Refining a minibinder against NADH-quinone oxidoreductase subunit C

The starting design is an 81-residue minibinder with two helices, modelled against NADH-quinone oxidoreductase subunit C. Every structure and every effect on binding described here is computed rather than measured.

Target sequence: MYDPATALKGLDAVSEAHPENKALIALKSIATNAKFDREELTIVVPGESIIEATQAVKAAGYNFLEDVTCVDWYPSEPRFQVTYHILSHALKTRVRLHVLLDSASPSVNSIVPVWPSANFYEREIFDLFGIHFGGHPNMKRIMMPEDWQGHPLRKDYPVEGYR

Starting design: REERERERREALLEEIEEARELNRKFIREFARAEQLIEELEDGTDDSKEEIKKKEEKIDKILEESKEELWKELQEIIEELR

Structure prediction before any mutation:
Amino acid sequence: MYDPATALKGLDAVSEAHPENKALIALKSIATNAKFDREELTIVVPGESIIEATQAVKAAGYNFLEDVTCVDWYPSEPRFQVTYHILSHALKTRVRLHVLLDSASPSVNSIVPVWPSANFYEREIFDLFGIHFGGHPNMKRIMMPEDWQGHPLRKDYPVEGYR
Amino acid sequence: REERERERREALLEEIEEARELNRKFIREFARAEQLIEELEDGTDDSKEEIKKKEEKIDKILEESKEELWKELQEIIEELR
């Protein structure tokens, strides 16, 4: 039975509880926050550090990019949360990296240099949420028509659309 | 009038979710090819012939996945128009 009182929040508390965790160790100088909840580790990193952060986690044994997802917290700020789901087959564990973006011109550097498969996750997030990925080799819509107005998964996308 | 617009939005969101599932299917095949490439770079004990077979398998996965995903995505895109 899940008990929210057992959730650990804060970089210091999570690091102290998991001193041998290789993702926390690798990101010690980069991470700004962390959470451990329901056996899942989440580490918050600045958007400008995402390439360095993903490189460090990969070097620490997290060899597989499982997913890249986005949540729109409208009307809250930071509005957008990009989550990188990364796992280690050898360590049999995973980590989530969160990048939080404000609503004004949301952008973050592409991690295609680290994981080429991120290409298609990033195009999907650009298409549906309107987040730009700096340095992406082919940043264009992948699902909606090229002339589609707006980003249909944004929480303030109108019910009637823009059509 | 408002009900019809909500129904259209729900249908759009369903098509988007279907397309996202197809995108994930493609990406998983691409990610499997990435793992095979990393295994080759780690200096495995594989013979030259086994290395070549892995490379051919990687090429085949990437080519077949592109064609399958592209066809299905184009069908969904046409329905959204």

The binder lies on the target mainly through helix 1. Toward the N-terminus, its Ile16 rests against target Leu128, Met144, Pro152 and Leu153. In the middle, its Arg20 and Arg24 form salt bridges with an acidic patch, target Asp67 and Glu124. Farther along, its Phe26, Ile27 and Phe30 gather around target Phe120, its Glu34 hydrogen-bonds to target Ser117, and its Glu38 pairs with target Lys58. Helix 2 touches the target through Ile77. Each candidate carries substitutions in the binder and is compared with the working design, the best so far.

1. The I77V variant is predicted to bind about as tightly as the working design. Binder Ile77 touches target Met143 and Pro145, while the smaller valine reaches only Met143. The proline contact appears to contribute little, and the starting design stays in place.

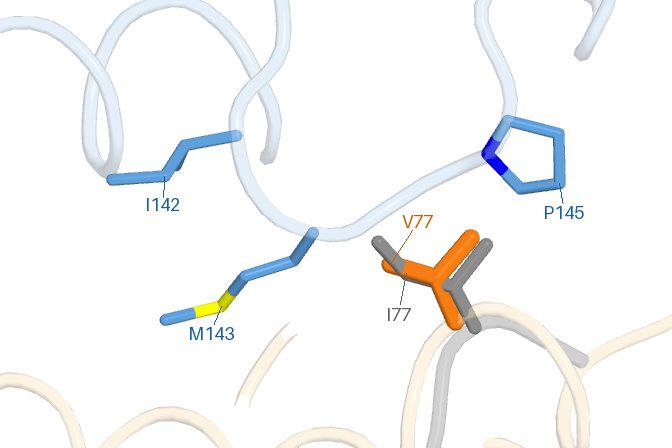
I77V near target Ile142, Met143 and Pro145, with the old side chain gray, the new one orange and target residues blue. In every panel, a dashed line is a polar contact in that particular model; the text counts only contacts that most of the models share.

2. F26M is roughly binding-neutral in the prediction. The ring of binder Phe26 lies against target Phe120, whereas methionine finds no lasting partner, so this aromatic contact looks dispensable. Binder Arg24 also stops packing against target Asp67. The substitution is not kept.

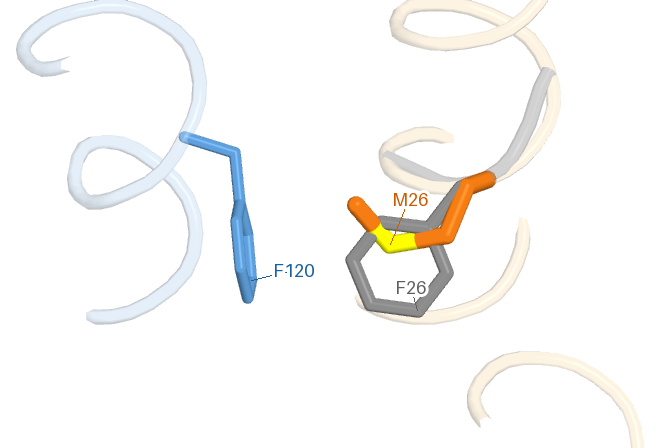
F26M beside target Phe120.

3. With E5Y, predicted binding is essentially preserved. Near the start of helix 1, tyrosine keeps the glutamate's contact with target Glu160 and adds target Val159, while the packing of binder Arg24 on target Asp67 lapses. Removing one of two neighboring acids sounds attractive, but brings no clear benefit here, and Glu5 stays.

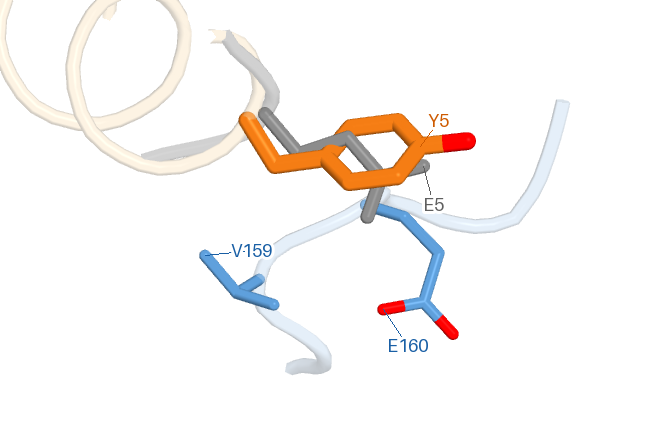
E5Y beside target Val159 and Glu160.

4. R6K is classed as neutral for predicted affinity. Arginine and lysine are both positive, and each only grazes target Val159, so little changes locally. Binder Arg24 again loses its packing on target Asp67, at no evident cost. The working design is unchanged.

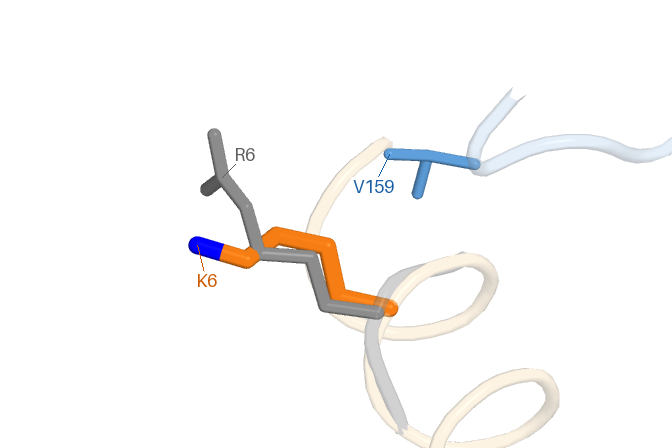
R6K near target Val159.

5. The candidate combining R24W, A31M and R81L is predicted to bind far less tightly than the working design and is discarded. Beforehand, binder Arg24 forms salt bridges with target Asp67 and Glu124 and leans on target Tyr121, binder Ala31 meets target Phe64, and the binder's terminal Arg81 skims target Pro145 and Asp147. The variant cannot be placed reliably, so its contacts are unknown. Putting a bulky neutral ring in place of the acidic patch's positive partner is a plausible cause, but the three effects cannot be separated.

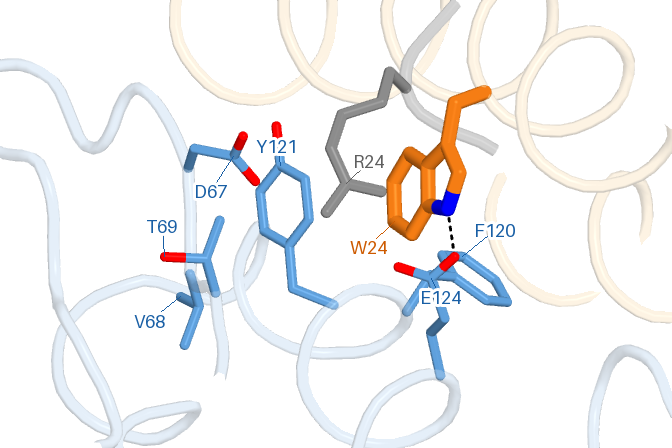
R24W with target Asp67, Tyr121, Glu124 and their neighbors.

6. Together, E5F, R9Y and L73Y are computed to be about binding-neutral. Binder Phe5 still touches target Glu160, Tyr9 adds target Tyr157 to the old contact with Val159, and Tyr73 on helix 2 reaches target Met143 where leucine had no regular partner. However, binder Asn23 loses its hydrogen bond to the backbone of target Phe120. Gains and losses may cancel, or may all be minor. None of the three is kept.

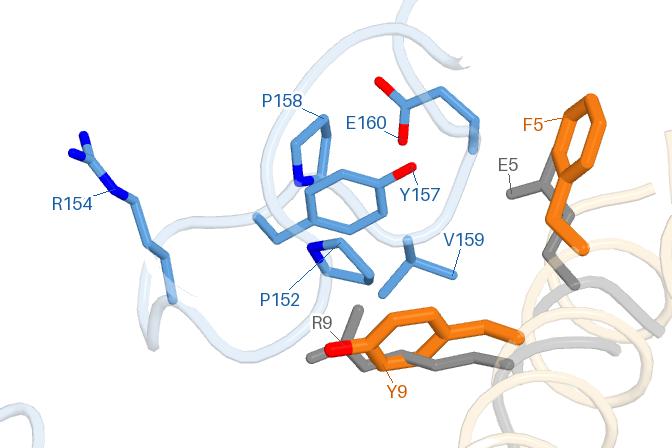
R9Y and E5F near target Tyr157, Val159 and Glu160.

7. L73G leaves predicted binding about where it was. Neither leucine nor glycine holds a lasting target contact here, yet the interface rearranges. On helix 2, binder Ile51 gains target Pro116, and binder Glu55 touches target Phe120 and hydrogen-bonds to target Asn119. Meanwhile, binder Asn23 lets go of target Phe120, Glu124 and Met143. The exchange appears even, and Leu73 remains.

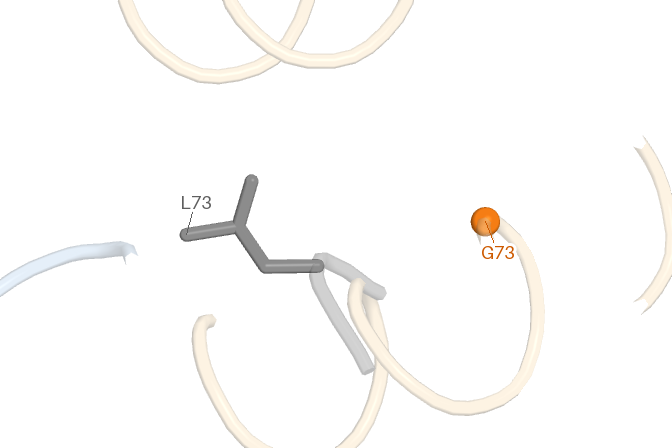
L73G, with the old binder laid onto the new pose and no target residue close enough to draw.

8. The complex with the L12F variant is expected to be about as tight as that with the working design. Binder Leu12 touches target Trp148, and the larger phenylalanine also reaches target Met144 and Pro152, while binder Arg24 stops packing on target Asp67. The ring suits this nonpolar patch, but wider coverage brings no clear advantage, and it is not adopted.

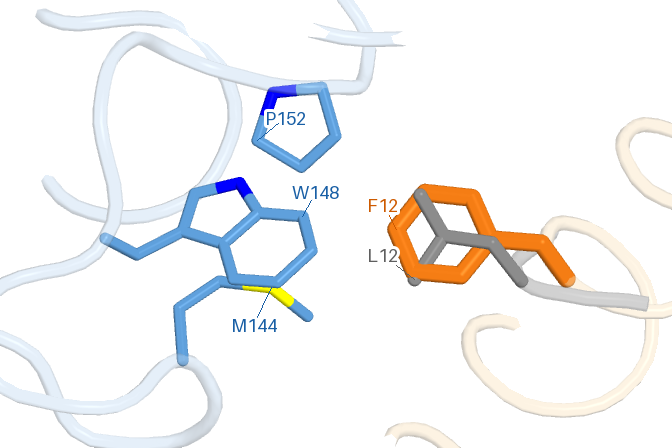
L12F with target Met144, Trp148 and Pro152.

9. L12M is binding-neutral as modelled. The flexible methionine keeps target Trp148 and adds target Pro152, with the same loss of packing at binder Arg24. Position 12 seems to accept hydrophobic side chains of several shapes about equally, and leucine stays.

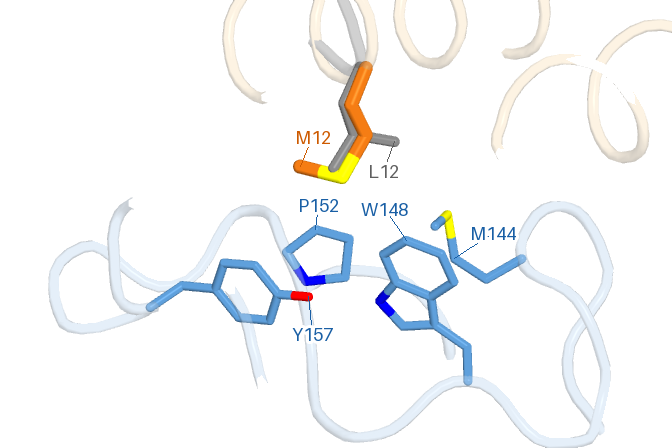
L12M with target Met144, Trp148, Pro152 and Tyr157.

10. E38D is predicted to hold the target about as well as the working design. Late in helix 1, aspartate is one methylene shorter than glutamate but still forms the salt bridge with target Lys58. Binder Arg24 once more gives up its packing on target Asp67. Either acid appears to serve, and Glu38 is retained.

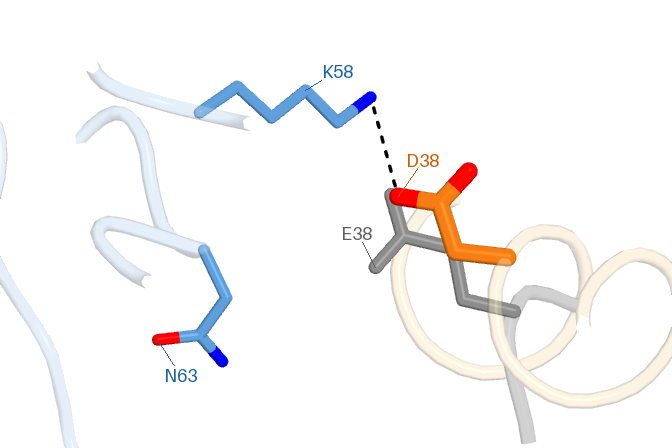
E38D near target Lys58 and Asn63.

11. With E34Q, predicted binding is enhanced. Binder Glu34 lies against target Pro116 and Ser117 and hydrogen-bonds to the serine's side chain and backbone. Glutamine keeps only the proline contact, and binder Ala31 loses target Phe64. These losses do not explain the gain, although a neutral amide may be easier to shield from water than a charged carboxylate. This candidate becomes the working design.

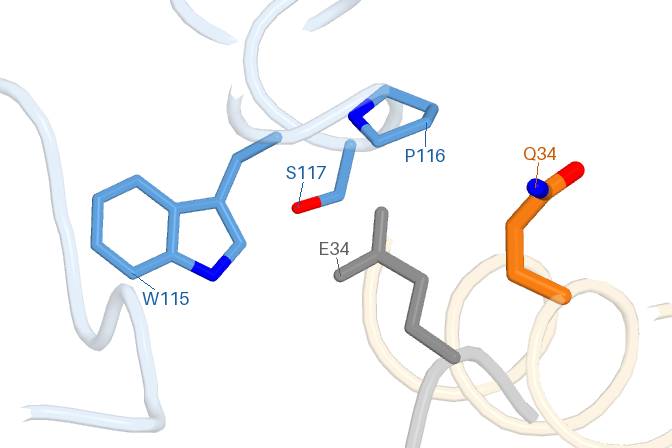
E34Q with target Trp115, Pro116 and Ser117.

12. F26K is classed as affinity-enhancing in the prediction. Lysine gives up the ring's contact with target Phe120 without finding a regular partner, and the binder shifts. Binder Leu13 now meets target Pro152, binder Glu17 meets target Leu153, and binder Arg24 hydrogen-bonds to the backbone of target Val68. In exchange, binder Leu12, Ile16 and Ala19 lose target Trp148, Leu153 and Met143, respectively. Methionine also dropped the ring's contact without a gain, so the benefit may depend on lysine's charge, the new pose or the presence of Gln34. F26K is carried forward.

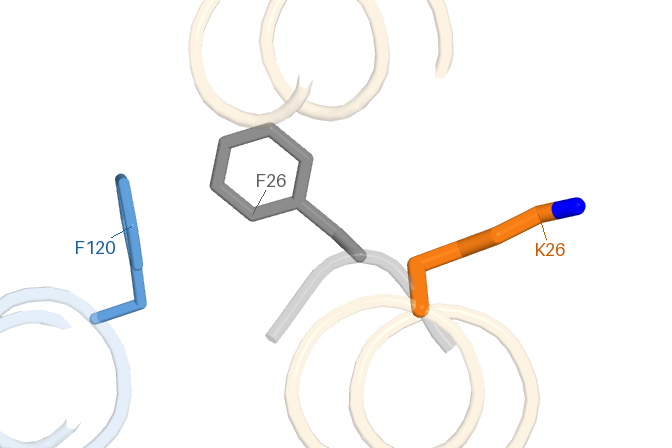
F26K beside target Phe120.

13. The N23V variant is predicted to bind less tightly than the working design. By now binder Asn23 only brushes target Met143. Valine settles against that methionine, and binder Glu63 gains a salt bridge with target Lys140, but binder Leu13, Glu17 and Phe30 lose target Pro152, Leu153 and Pro116, respectively. A beta-branched residue in mid-helix may improve one contact while unsettling others along the helix. Asn23 stays.

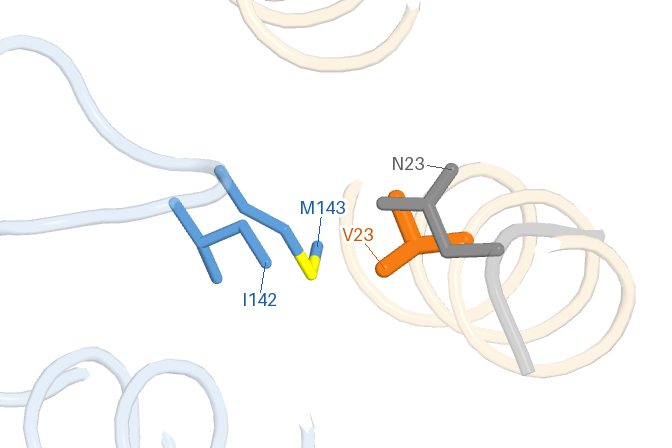
N23V near target Ile142 and Met143.

14. The combination of A31G, Q35V and D59E is a predicted gain for binding. Binder Ala31, which rests on target Phe64 in the current pose, becomes a glycine that only skims target Phe64 and Ser117. Binder Val35 keeps the glutamine's contact with Phe64 and adds target Asn63. On helix 2, Glu59 touches target Phe120 and pairs with target Arg123, as aspartate did, while binder Lys66 loses a hydrogen bond to the backbone of target Arg141. Nonpolar valine may suit the Phe64 ring, but no single substitution can be credited. All three enter the working design.

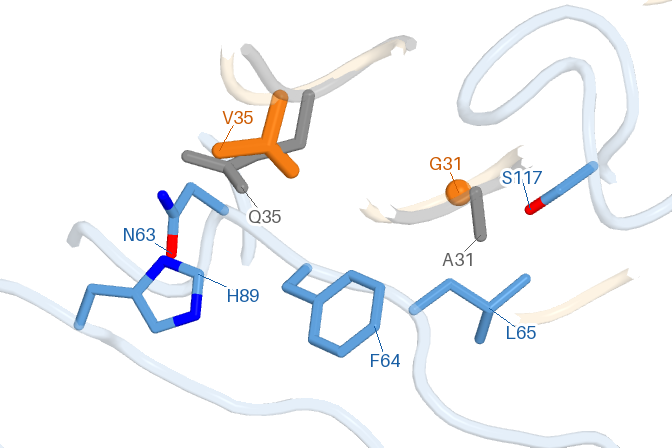
Q35V and A31G near target Asn63, Phe64, His89 and Ser117.

15. With L36E, predicted binding is greatly diminished. Neither side chain makes lasting contact with the target, yet on helix 2, binder Ile51 loses target Pro116, Leu62 loses target Ile142, and Lys66 loses its salt bridge with target Glu146. Binder Arg24 does gain packing on target Asp67. The effect looks indirect: leucine may support the arrangement of the two helices in a way that a charged residue cannot. Leu36 is retained.

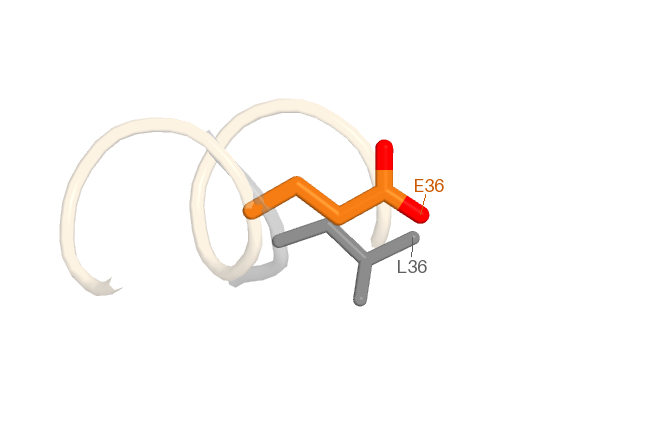
L36E, with no target residue close enough to draw.

16. E17Y falls in the neutral class for predicted affinity. Binder Glu17 now only grazes target Leu153, and tyrosine lies more fully against it, but binder Arg20 loses its own contact with that leucine. One contact seems simply to replace another, and the substitution is not kept.

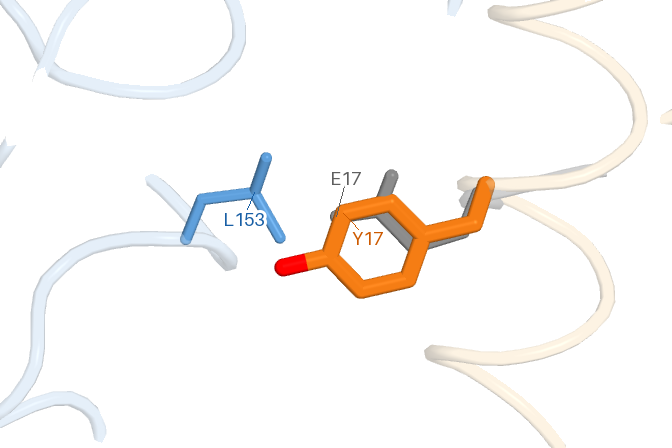
E17Y beside target Leu153.

The best design overall is candidate 14, which carries F26K, A31G, E34Q, Q35V and D59E. It is predicted to bind far better than the starting design, with a confidently modelled interface that uses both helices.

Final design: REERERERREALLEEIEEARELNRKKIREFGRAQVLIEELEDGTDDSKEEIKKKEEKIEKILEESKEELWKELQEIIEELR

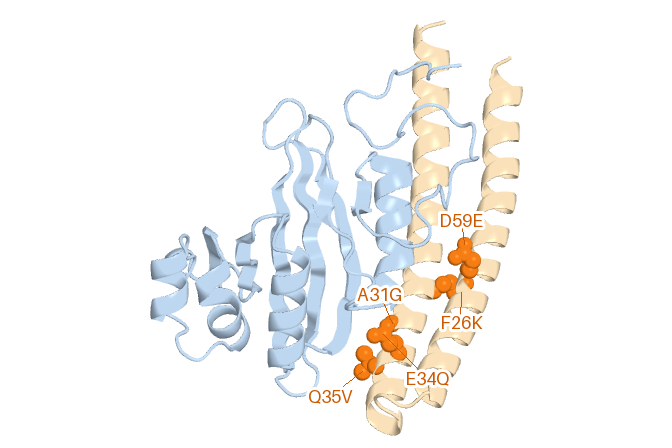
The final complex, with the target pale blue, the binder pale orange and the side chains that differ from the start as orange spheres.

Against this target, the predictions favor nonpolar packing combined with matched charges. In the final pose, binder Leu13 and Ile16 cover the patch formed by target Leu128, Met144 and Pro152. Binder Ile27, Phe30, Ile58 and Leu62 surround target Phe120, and binder Leu69, Trp70 and Leu73 lie along the target stretch from Met143 to Trp148. Arginines at binder positions 20, 24 and 28 face the acidic patch of target Asp67 and Glu124, acids at 38 and 59 meet target Lys58 and Arg123, and binder Lys66 meets target Glu146. Most of these positions were never varied alone, so their roles are inferred from the structure.

The predictions also favor neutral glutamine at binder position 34, lysine at 26, and Gly31, Val35 and Glu59 as a set. Larger side chains at binder positions 5, 12 and 17 add contacts without clear benefit. The changes to avoid are valine at 23, the combination that removes Arg24, and glutamate in place of Leu36, a residue that appears to matter even without a lasting target contact of its own.